# Nanobody edits at the surface of a Bacteroidales porin

A methionine flanked by two glutamates marks the point where a loop runs into a strand on the target, a porin family protein from Bacteroidales. The binder is a 120-residue nanobody (VHH). All structures and effects on binding are computed predictions, not measurements.

Target sequence: MAMVRLRRKLHNILRVGYSISIAATFLLTIKPNIANCQWFVNTNGGVVYNVPLPLNIYQEGYPSIKMNAQFRTEPFTLPVYWAVQVGREGKNSQFASIEFIHHKLYLNNTNPTVSKFNVSHGFNMLIASYGYSWNEYSTSIGLGFVIAHPESEIREMEFGSSTDDWDMGYYLTGPVFAFSAKRNLYFANKVYGILGLKVTGAYARLPINQGHASFVNIAGHINFGIGVKL

Starting binder: DVQLVESGGGLVQAGGSLGLSCAASGTIEKMARVGWYRQAPGKQREMVATSYKKAEGEYADSAKGRFTISRDNAKNTVYLQMNSLKPEDTAVYYCNYGQAVKKPNSDNYWGQGTQVTVSS

Modelled complex:
Amino acid sequence: MAMVRLRRKLHNILRVGYSISIAATFLLTIKPNIANCQWFVNTNGGVVYNVPLPLNIYQEGYPSIKMNAQFRTEPFTLPVYWAVQVGREGKNSQFASIEFIHHKLYLNNTNPTVSKFNVSHGFNMLIASYGYSWNEYSTSIGLGFVIAHPESEIREMEFGSSTDDWDMGYYLTGPVFAFSAKRNLYFANKVYGILGLKVTGAYARLPINQGHASFVNIAGHINFGIGVKL
Amino acid sequence: DVQLVESGGGLVQAGGSLGLSCAASGTIEKMARVGWYRQAPGKQREMVATSYKKAEGEYADSAKGRFTISRDNAKNTVYLQMNSLKPEDTAVYYCNYGQAVKKPNSDNYWGQGTQVTVSS
């Protein structure tokens, strides 16, 4: 019993650590020709609208639940919404980047049966993108993965907590697609402000007590931030 | 640690009524949910009725309108009143107490079961 629980905790930690290690390795293997191609780093806040879409809940031994989930993000409440992007500009106005978005979900339309369904410590999206820039504008598309921290109470059965002893509590839960359009406004040499629009579409399958929940999150983001070309 | 003992099973004619009870060693006020399941020969165990502290109780489609779950916290007991019984309700009935826990796959406590037989 204790050995099985330890192995499961270790397995979850290794899965999350492996994902982080893959992302770090990718970033370290990008070796820009500084003379010909510039690196850039930016950080963004944002506001988000989540499209209401079905949430499917399965708990072993109980009828399934399907409901139209209405999620809010609370982007300025701790932990806040934030995003960091690191990328490289190539020739012919093309660029590639890695972006980490700390997106957040709180279920608005709870009921006594589904009394809590939150991903407040991160509906994190790790996205690799390819894009095109012209003048001060850019567009990009990207694909990636969701790494989420689920917190729920369904049928009075809890899973996760912001204050409990659930190890990492982060799970690789599904794919994400992103489309982004941004405007960079330089106010110093190589330092710029950012105003952007982003649409993300993600599928997530999250653990819950005695089961799992699955849903699609389609979100519109308005991003604002600061970037630096190196 | 919770131990559960079911009672009240027996033989009843179709259309009759039967009340089941399940006594717990421990306080059911800590239980997030209490419920009744049944298992007919050759079939998997299925939920019949579940009672929650806050949410409305849930009933299997086959039990709605005929069965009523209730609990008495002072007696550490959960009840299932079964009316309008049909031969298809013949099964071993188990009570189940589930704890609210912060981990996946929460602990569940099961009784030994009580036989209900509904004759034609």

Numbering is sequential along each chain and follows no antibody scheme. Each trial applies edits to the reference, the best binder so far. The first reference is the starting binder, which has no reliably placed pose and thus no assignable contacts.

## The three binding loops

Trial 1 introduces Arg33Glu in CDR1 and Ala55Ile in CDR2. With these edits, the predicted association with the target seems to deteriorate, and neither is kept. The position of the binder remains uncertain, so no contact explains the decline.

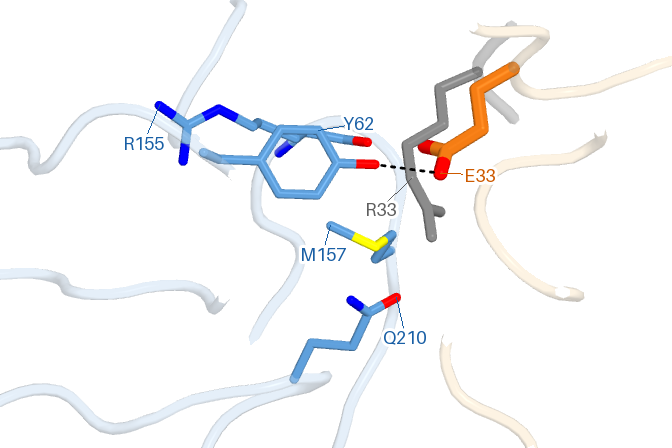
Arg33Glu near target Tyr62, Arg155, Met157 and Gln210, with the old side chain gray, the new one orange and target residues blue. Dashes in these pictures mark polar contacts in a single prediction; only those that persist from model to model count as bonds in the text.

Trial 2 combines Lys53Arg in CDR2 with Val101Ile and Ser106Ile in CDR3. When these edits are modeled, the complex is essentially unaffected. Keeping the positive charge at 53 and adding hydrophobic bulk to CDR3 still yields no dependable pose, and the reference stands.

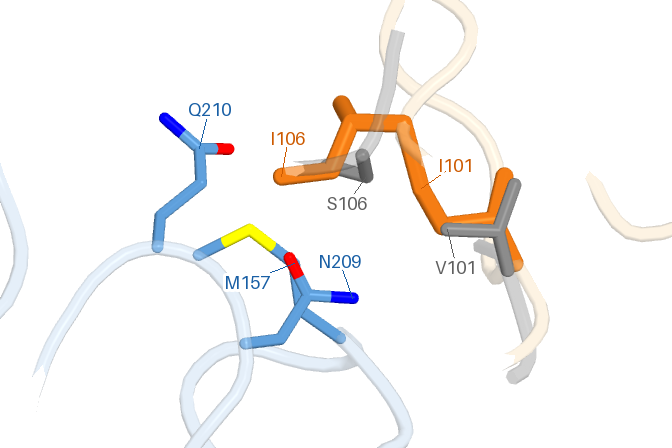
Ser106Ile and Val101Ile near target Met157, Asn209 and Gln210.

Trial 3 makes Thr50Val and Lys54Arg in CDR2 and Ser106Asn in CDR3. This binder is predicted to stick to the target better than the reference and replaces it. A defined pose appears, in which Arg54 forms a salt bridge with target Glu153, rests against target Glu156 and hydrogen-bonds to it through the binder backbone. Val50 grazes target Tyr62, while Asn106 has no persistent partner. Arginine's broad, charged tip plausibly suits this acidic patch, though no edit is tested alone.

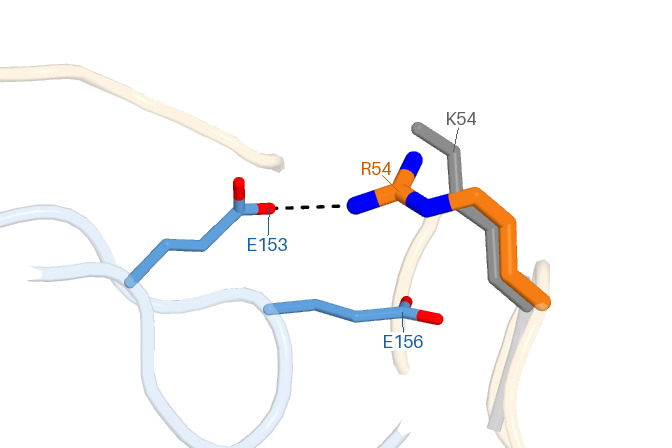
Lys54Arg with target Glu153 and Glu156.

Trial 4 makes Arg33Glu, Val101Ile and Asn105Gly. Binder Arg33 now hydrogen-bonds to target Tyr62 and lies against Met157, Val101 brushes target Glu158, and Asn105 has no lasting contact. The variant is predicted to engage the target less tightly than the reference and is discarded. Its pose is uncertain, perhaps because Glu33 brings negative charge toward the target's glutamates.

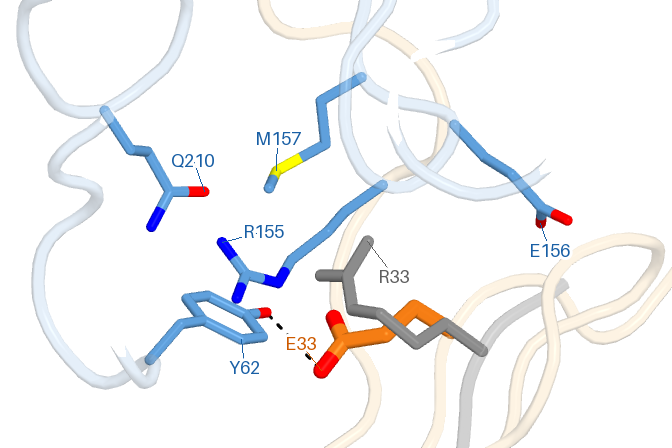
Arg33Glu with target Tyr62, Arg155, Glu156, Met157 and Gln210.

## CDR2 and the target loop around Glu156

Trial 5 makes Tyr52Trp and Lys53Ser. Binder Tyr52 rests on target Arg155 and Glu156, and the backbone of Lys53 hydrogen-bonds to Glu156. If the binder undergoes these edits, its complex is expected to form far less readily, so the reference stays. No reliable pose survives. The larger indole may not fit against the target loop, although Ser53 could also contribute.

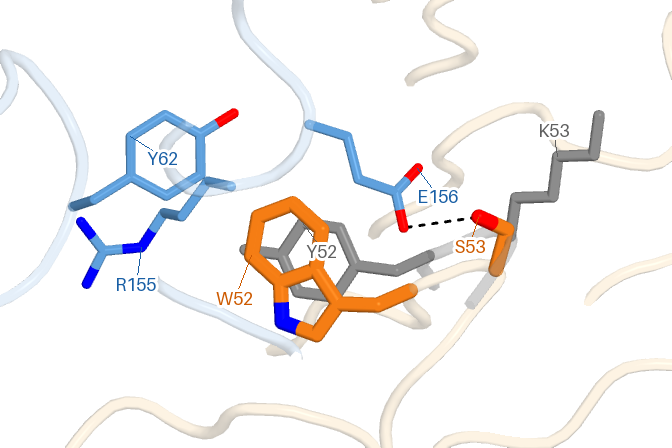
Tyr52Trp and Lys53Ser with target Tyr62, Arg155 and Glu156.

Trial 6 pairs Ala55Ser with Ala100Gly in CDR3. Binder Ala55 sits against target Pro112 and makes a backbone hydrogen bond to Glu156, which Ala100 only skims. With these edits, the modeled association seems to deteriorate sharply, and both are dropped. The binder can no longer be placed with confidence. A hydroxyl may suit the proline contact less well than a plain methyl, and glycine may loosen CDR3.

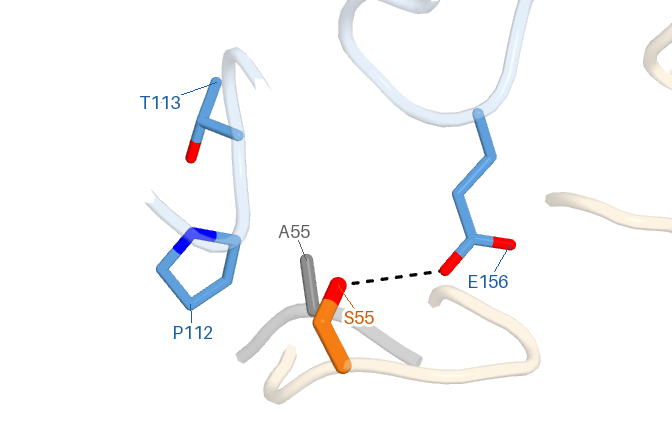
Ala55Ser with target Pro112, Thr113 and Glu156.

Trial 7 makes Lys53Tyr and Glu58Tyr, altering one binder residue whose backbone bonds to target Glu156 and another that forms a salt bridge with target Arg155. When the pair is modeled, the complex is strongly destabilized, and the reference is unchanged. The pose dissolves. Tyrosine cannot supply the negative charge that pairs with Arg155, a likely part of the cost.

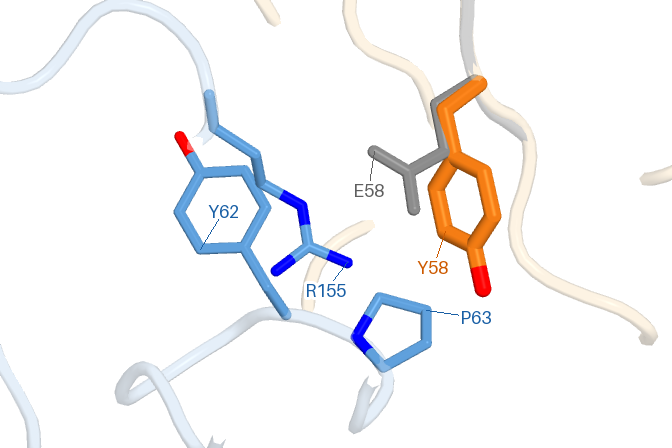
Glu58Tyr, laid onto the earlier design's pose, with target Tyr62, Pro63 and Arg155.

Trial 8 makes Ala55Pro, at the contact with target Pro112 and Glu156, and Asn105Leu, at a CDR3 position without a steady partner. This binder is predicted to stick far worse than the reference and is set aside. It has no settled pose. Proline lacks the amide hydrogen that Ala55 probably offers to Glu156. Since isoleucine and serine also appear in poorer variants, the position may have little room beyond alanine.

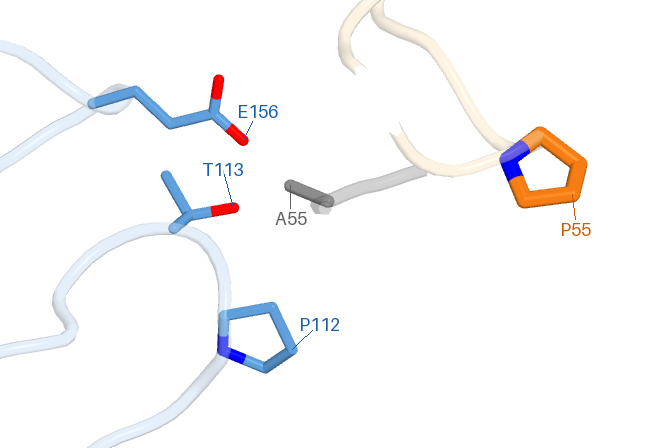
Ala55Pro, laid onto the earlier design's pose, with target Pro112, Thr113 and Glu156.

## The face around target Tyr62 and the strand beside CDR3

Trial 9 makes Arg33Leu and Tyr52Phe. Binder Arg33 touches target Tyr62 and Met157, and Tyr52 touches target Arg155 and Glu156. The variant is predicted to engage the target less tightly than the reference and is not retained. Leu33 still meets Met157, and Phe52 keeps the tyrosine's packing. However, target Tyr62 loses its hydrogen bonds from both position 33 and binder framework residue Tyr37, which may account for the decline.

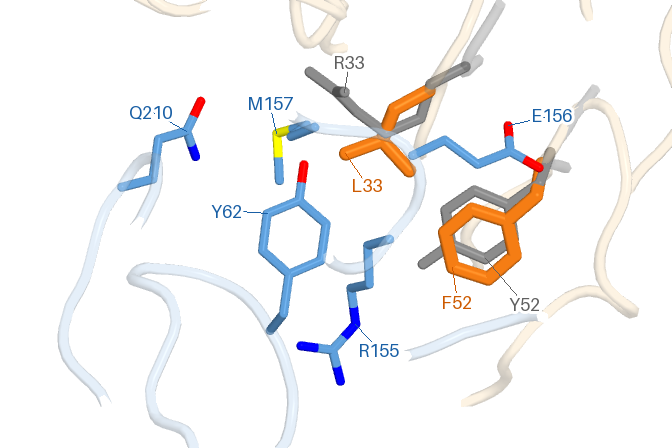
Arg33Leu and Tyr52Phe with target Tyr62, Arg155, Glu156, Met157 and Gln210.

Trial 10 makes Glu58Gly, at the salt bridge to target Arg155, and Lys103Trp, at a CDR3 position with no stable contact. If the binder undergoes these edits, its complex is expected to form less readily, and the reference stays. Trp103 lies against target Arg8, Phe159 and Asn209 and pairs backbone to backbone with Glu158, but Gly58 has no steady contact. The pose shifts: binder Arg33 gains packing and a hydrogen bond at the backbone of target Arg155, binder Tyr37 trades its bond to target Tyr62 for packing on Pro63, and binder Met47 leaves Pro63. The lost salt bridge and the shift may outweigh the new aromatic contacts.

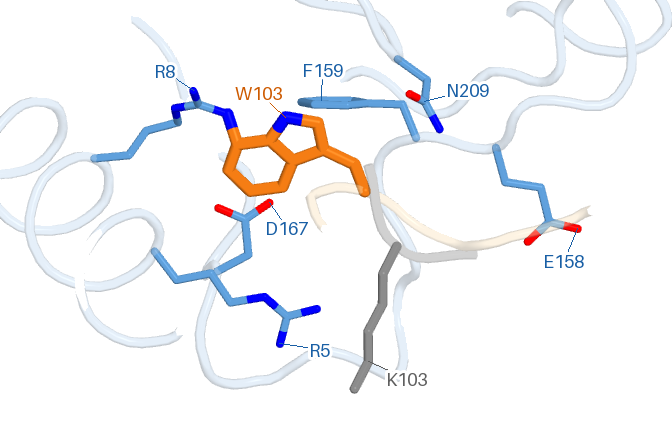
Lys103Trp with target Arg5, Arg8, Glu158, Phe159, Asp167 and Asn209.

Trial 11 makes Arg33Met and Arg54Tyr, replacing the binder arginines that meet target Tyr62 and Met157, and Glu153 and Glu156, respectively. With these edits, the predicted association seems to deteriorate greatly, and neither is kept. No trustworthy pose remains. Removing both positive charges, including the partner of Glu153, probably leaves the binder poorly matched to the acidic stretch.

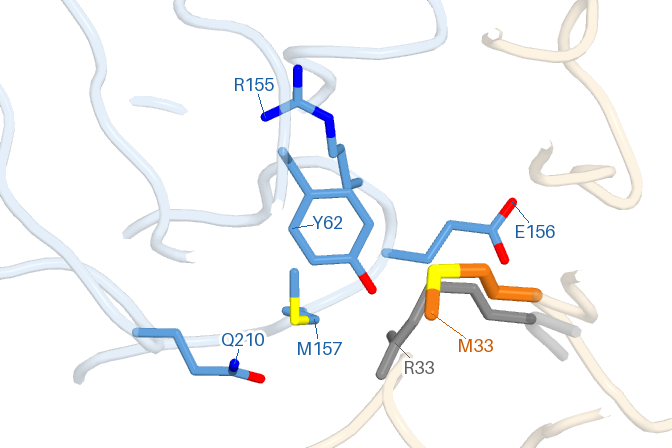
Arg33Met with target Tyr62, Arg155, Glu156, Met157 and Gln210.

Trial 12 makes Arg33Tyr, again at the contact with target Tyr62 and Met157, and Pro104Val, at a CDR3 residue with no consistent partner. When these edits are modeled, the complex is severely destabilized, so both are rejected. The binder loses its defined placement. A rigid ring may fit poorly where a flexible chain lay, or the proline may help shape CDR3.

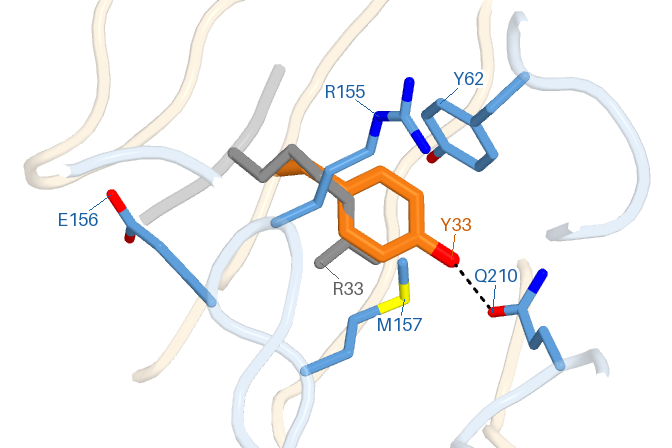
Arg33Tyr with target Tyr62, Arg155, Glu156, Met157 and Gln210.

Trial 13 makes Tyr52Phe, at the ring resting on target Arg155 and Glu156, and Lys103Tyr, at the unengaged CDR3 lysine. This binder is predicted to stick better than the reference and takes its place. Tyr103 hydrogen-bonds to target Arg8, nestles against Arg8, Phe159 and Asn209, and pairs with the backbone of Glu158. Phe52 keeps its contacts and adds target Tyr62, on which binder Val50 now packs, although binder Tyr37 loses its bond there. The backbone of binder Val101 gains a bond to target Asn209. Both tyrosine and tryptophan at 103 reach the same patch, suggesting that it suits an aromatic ring. The net gain here may depend on also keeping Arg33 and Glu58.

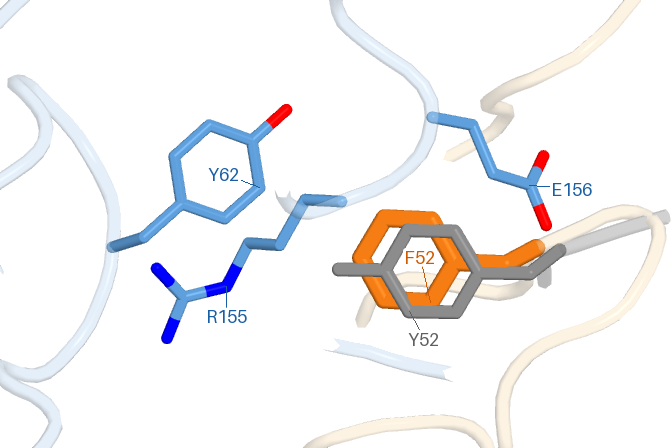
Tyr52Phe with target Tyr62, Arg155 and Glu156.

## CDR2 and its neighbors, from target Pro112 to Met157

Trial 14 makes Lys53Asn and Glu56Pro. The backbone of binder Lys53 bonds to target Glu156, whereas Glu56 has no regular contact. The variant is predicted to engage the target more tightly than the reference and becomes the new reference. Asn53 preserves the backbone bond, Pro56 settles against target Pro112, and binder Asn108 gains a hydrogen bond to target Gln210. Proline may add nonpolar contact while stiffening CDR2, but its effect cannot be separated from that of Asn53.

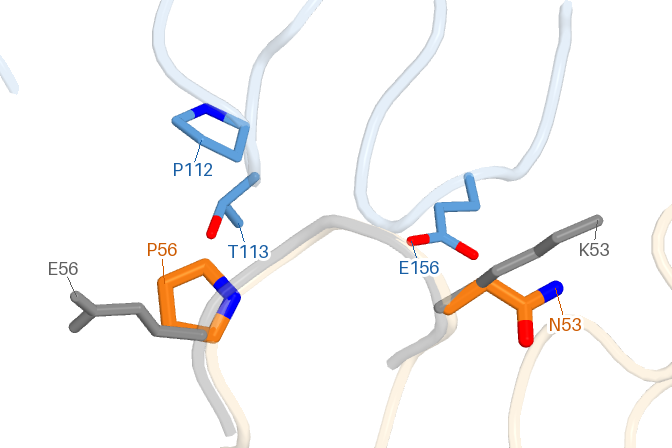
Lys53Asn and Glu56Pro with target Pro112, Thr113 and Glu156.

Trial 15 makes Val50Arg and Glu58Phe. Binder Val50 lies against target Tyr62, and Glu58 pairs with target Arg155. If the binder undergoes these edits, its complex is expected to form much less readily, and the reference stays. The pose becomes indeterminate. As with tyrosine and glycine at 58, the charge partner of Arg155 is gone, and a long cation at 50 may crowd Tyr62.

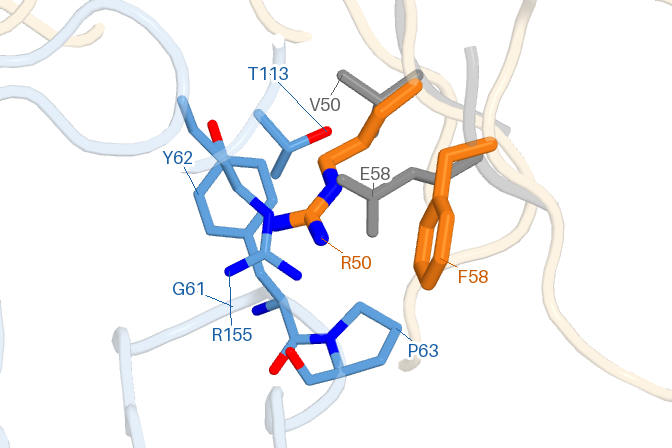
Val50Arg and Glu58Phe, laid onto the earlier design's pose, with target Gly61, Tyr62, Pro63, Thr113 and Arg155.

Trial 16 makes Arg33Leu, at the contact with target Tyr62 and Met157, and Gly98Leu, at a CDR3 position with no sustained contact. With these edits, the predicted association seems to hold, and the reference is retained. Leu33 now rests on target Glu156, binder Leu98 and Val101 cover Met157, and Asn53 gains a hydrogen bond to Glu156. Meanwhile, binder Lys102 leaves target Glu158, and Asn108 releases target Gln210. Nonpolar packing around the methionine may offset the lost contacts.

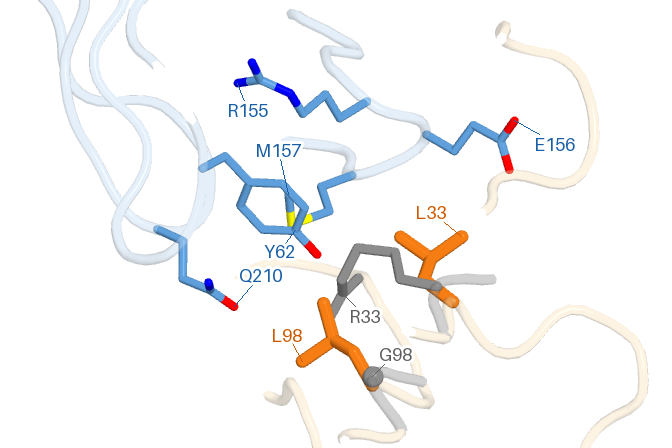
Arg33Leu and Gly98Leu with target Tyr62, Arg155, Glu156, Met157 and Gln210.

Trial 17 makes Arg33Gln, Phe52His and Pro56Phe. Binder Arg33 meets target Tyr62 and Met157, Phe52 meets Tyr62, Arg155 and Glu156, and Pro56 meets Pro112. When these edits are modeled, the complex is greatly destabilized, and none is kept. No credible pose remains. A lost charge, a more polar ring and added bulk beside Pro112 could each contribute.

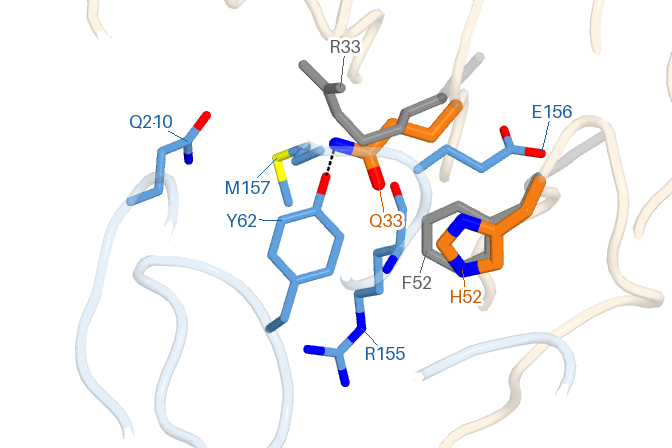
Arg33Gln and Phe52His with target Tyr62, Arg155, Glu156, Met157 and Gln210.

## The whole interface

The best design is the reference from trial 14, carrying Thr50Val, Tyr52Phe, Lys53Asn, Lys54Arg, Glu56Pro, Lys103Tyr and Ser106Asn. It is predicted to bind far better than the starting binder, with moderate confidence in the modeled interface.

Final binder: DVQLVESGGGLVQAGGSLGLSCAASGTIEKMARVGWYRQAPGKQREMVAVSFNRAPGEYADSAKGRFTISRDNAKNTVYLQMNSLKPEDTAVYYCNYGQAVKYPNNDNYWGQGTQVTVSS

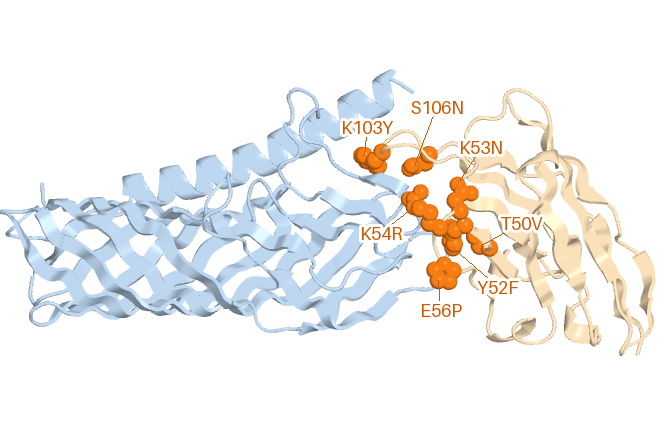
The final complex, with the target pale blue, the binder pale orange and side chains that differ from the start as orange spheres.

The predictions favor a CDR2 that matches the target's alternating charges, with Arg54 opposite Glu153, Glu58 opposite Arg155, and the backbone of residues 53 to 55 bonded to Glu156. They favor compact nonpolar residues, Ala55 and Pro56, against target Pro112, and Val50 and Phe52 against target Tyr62. Binder Arg33 spans target Tyr62 and Met157, while framework Tyr37 and Met47 meet target Gly61 and Pro63.

In CDR3, they favor an aromatic Tyr103 against target Phe159 and Asn209, with its backbone paired to Glu158. Binder Lys102 and Pro104 rest on target Glu158 and Arg5, and hydrogen bonds run from Asn106 and the Val101 backbone to target Asn209 and from Asn108 to Gln210.

Because edits always come in groups, the cautions are inferences. The predictions disfavor removing the charge at binder positions 54 or 58, replacing Ala55, and placing tryptophan or histidine at 52. They also disfavor replacing Arg33, whose loss is tolerated only with leucines at both 33 and 98.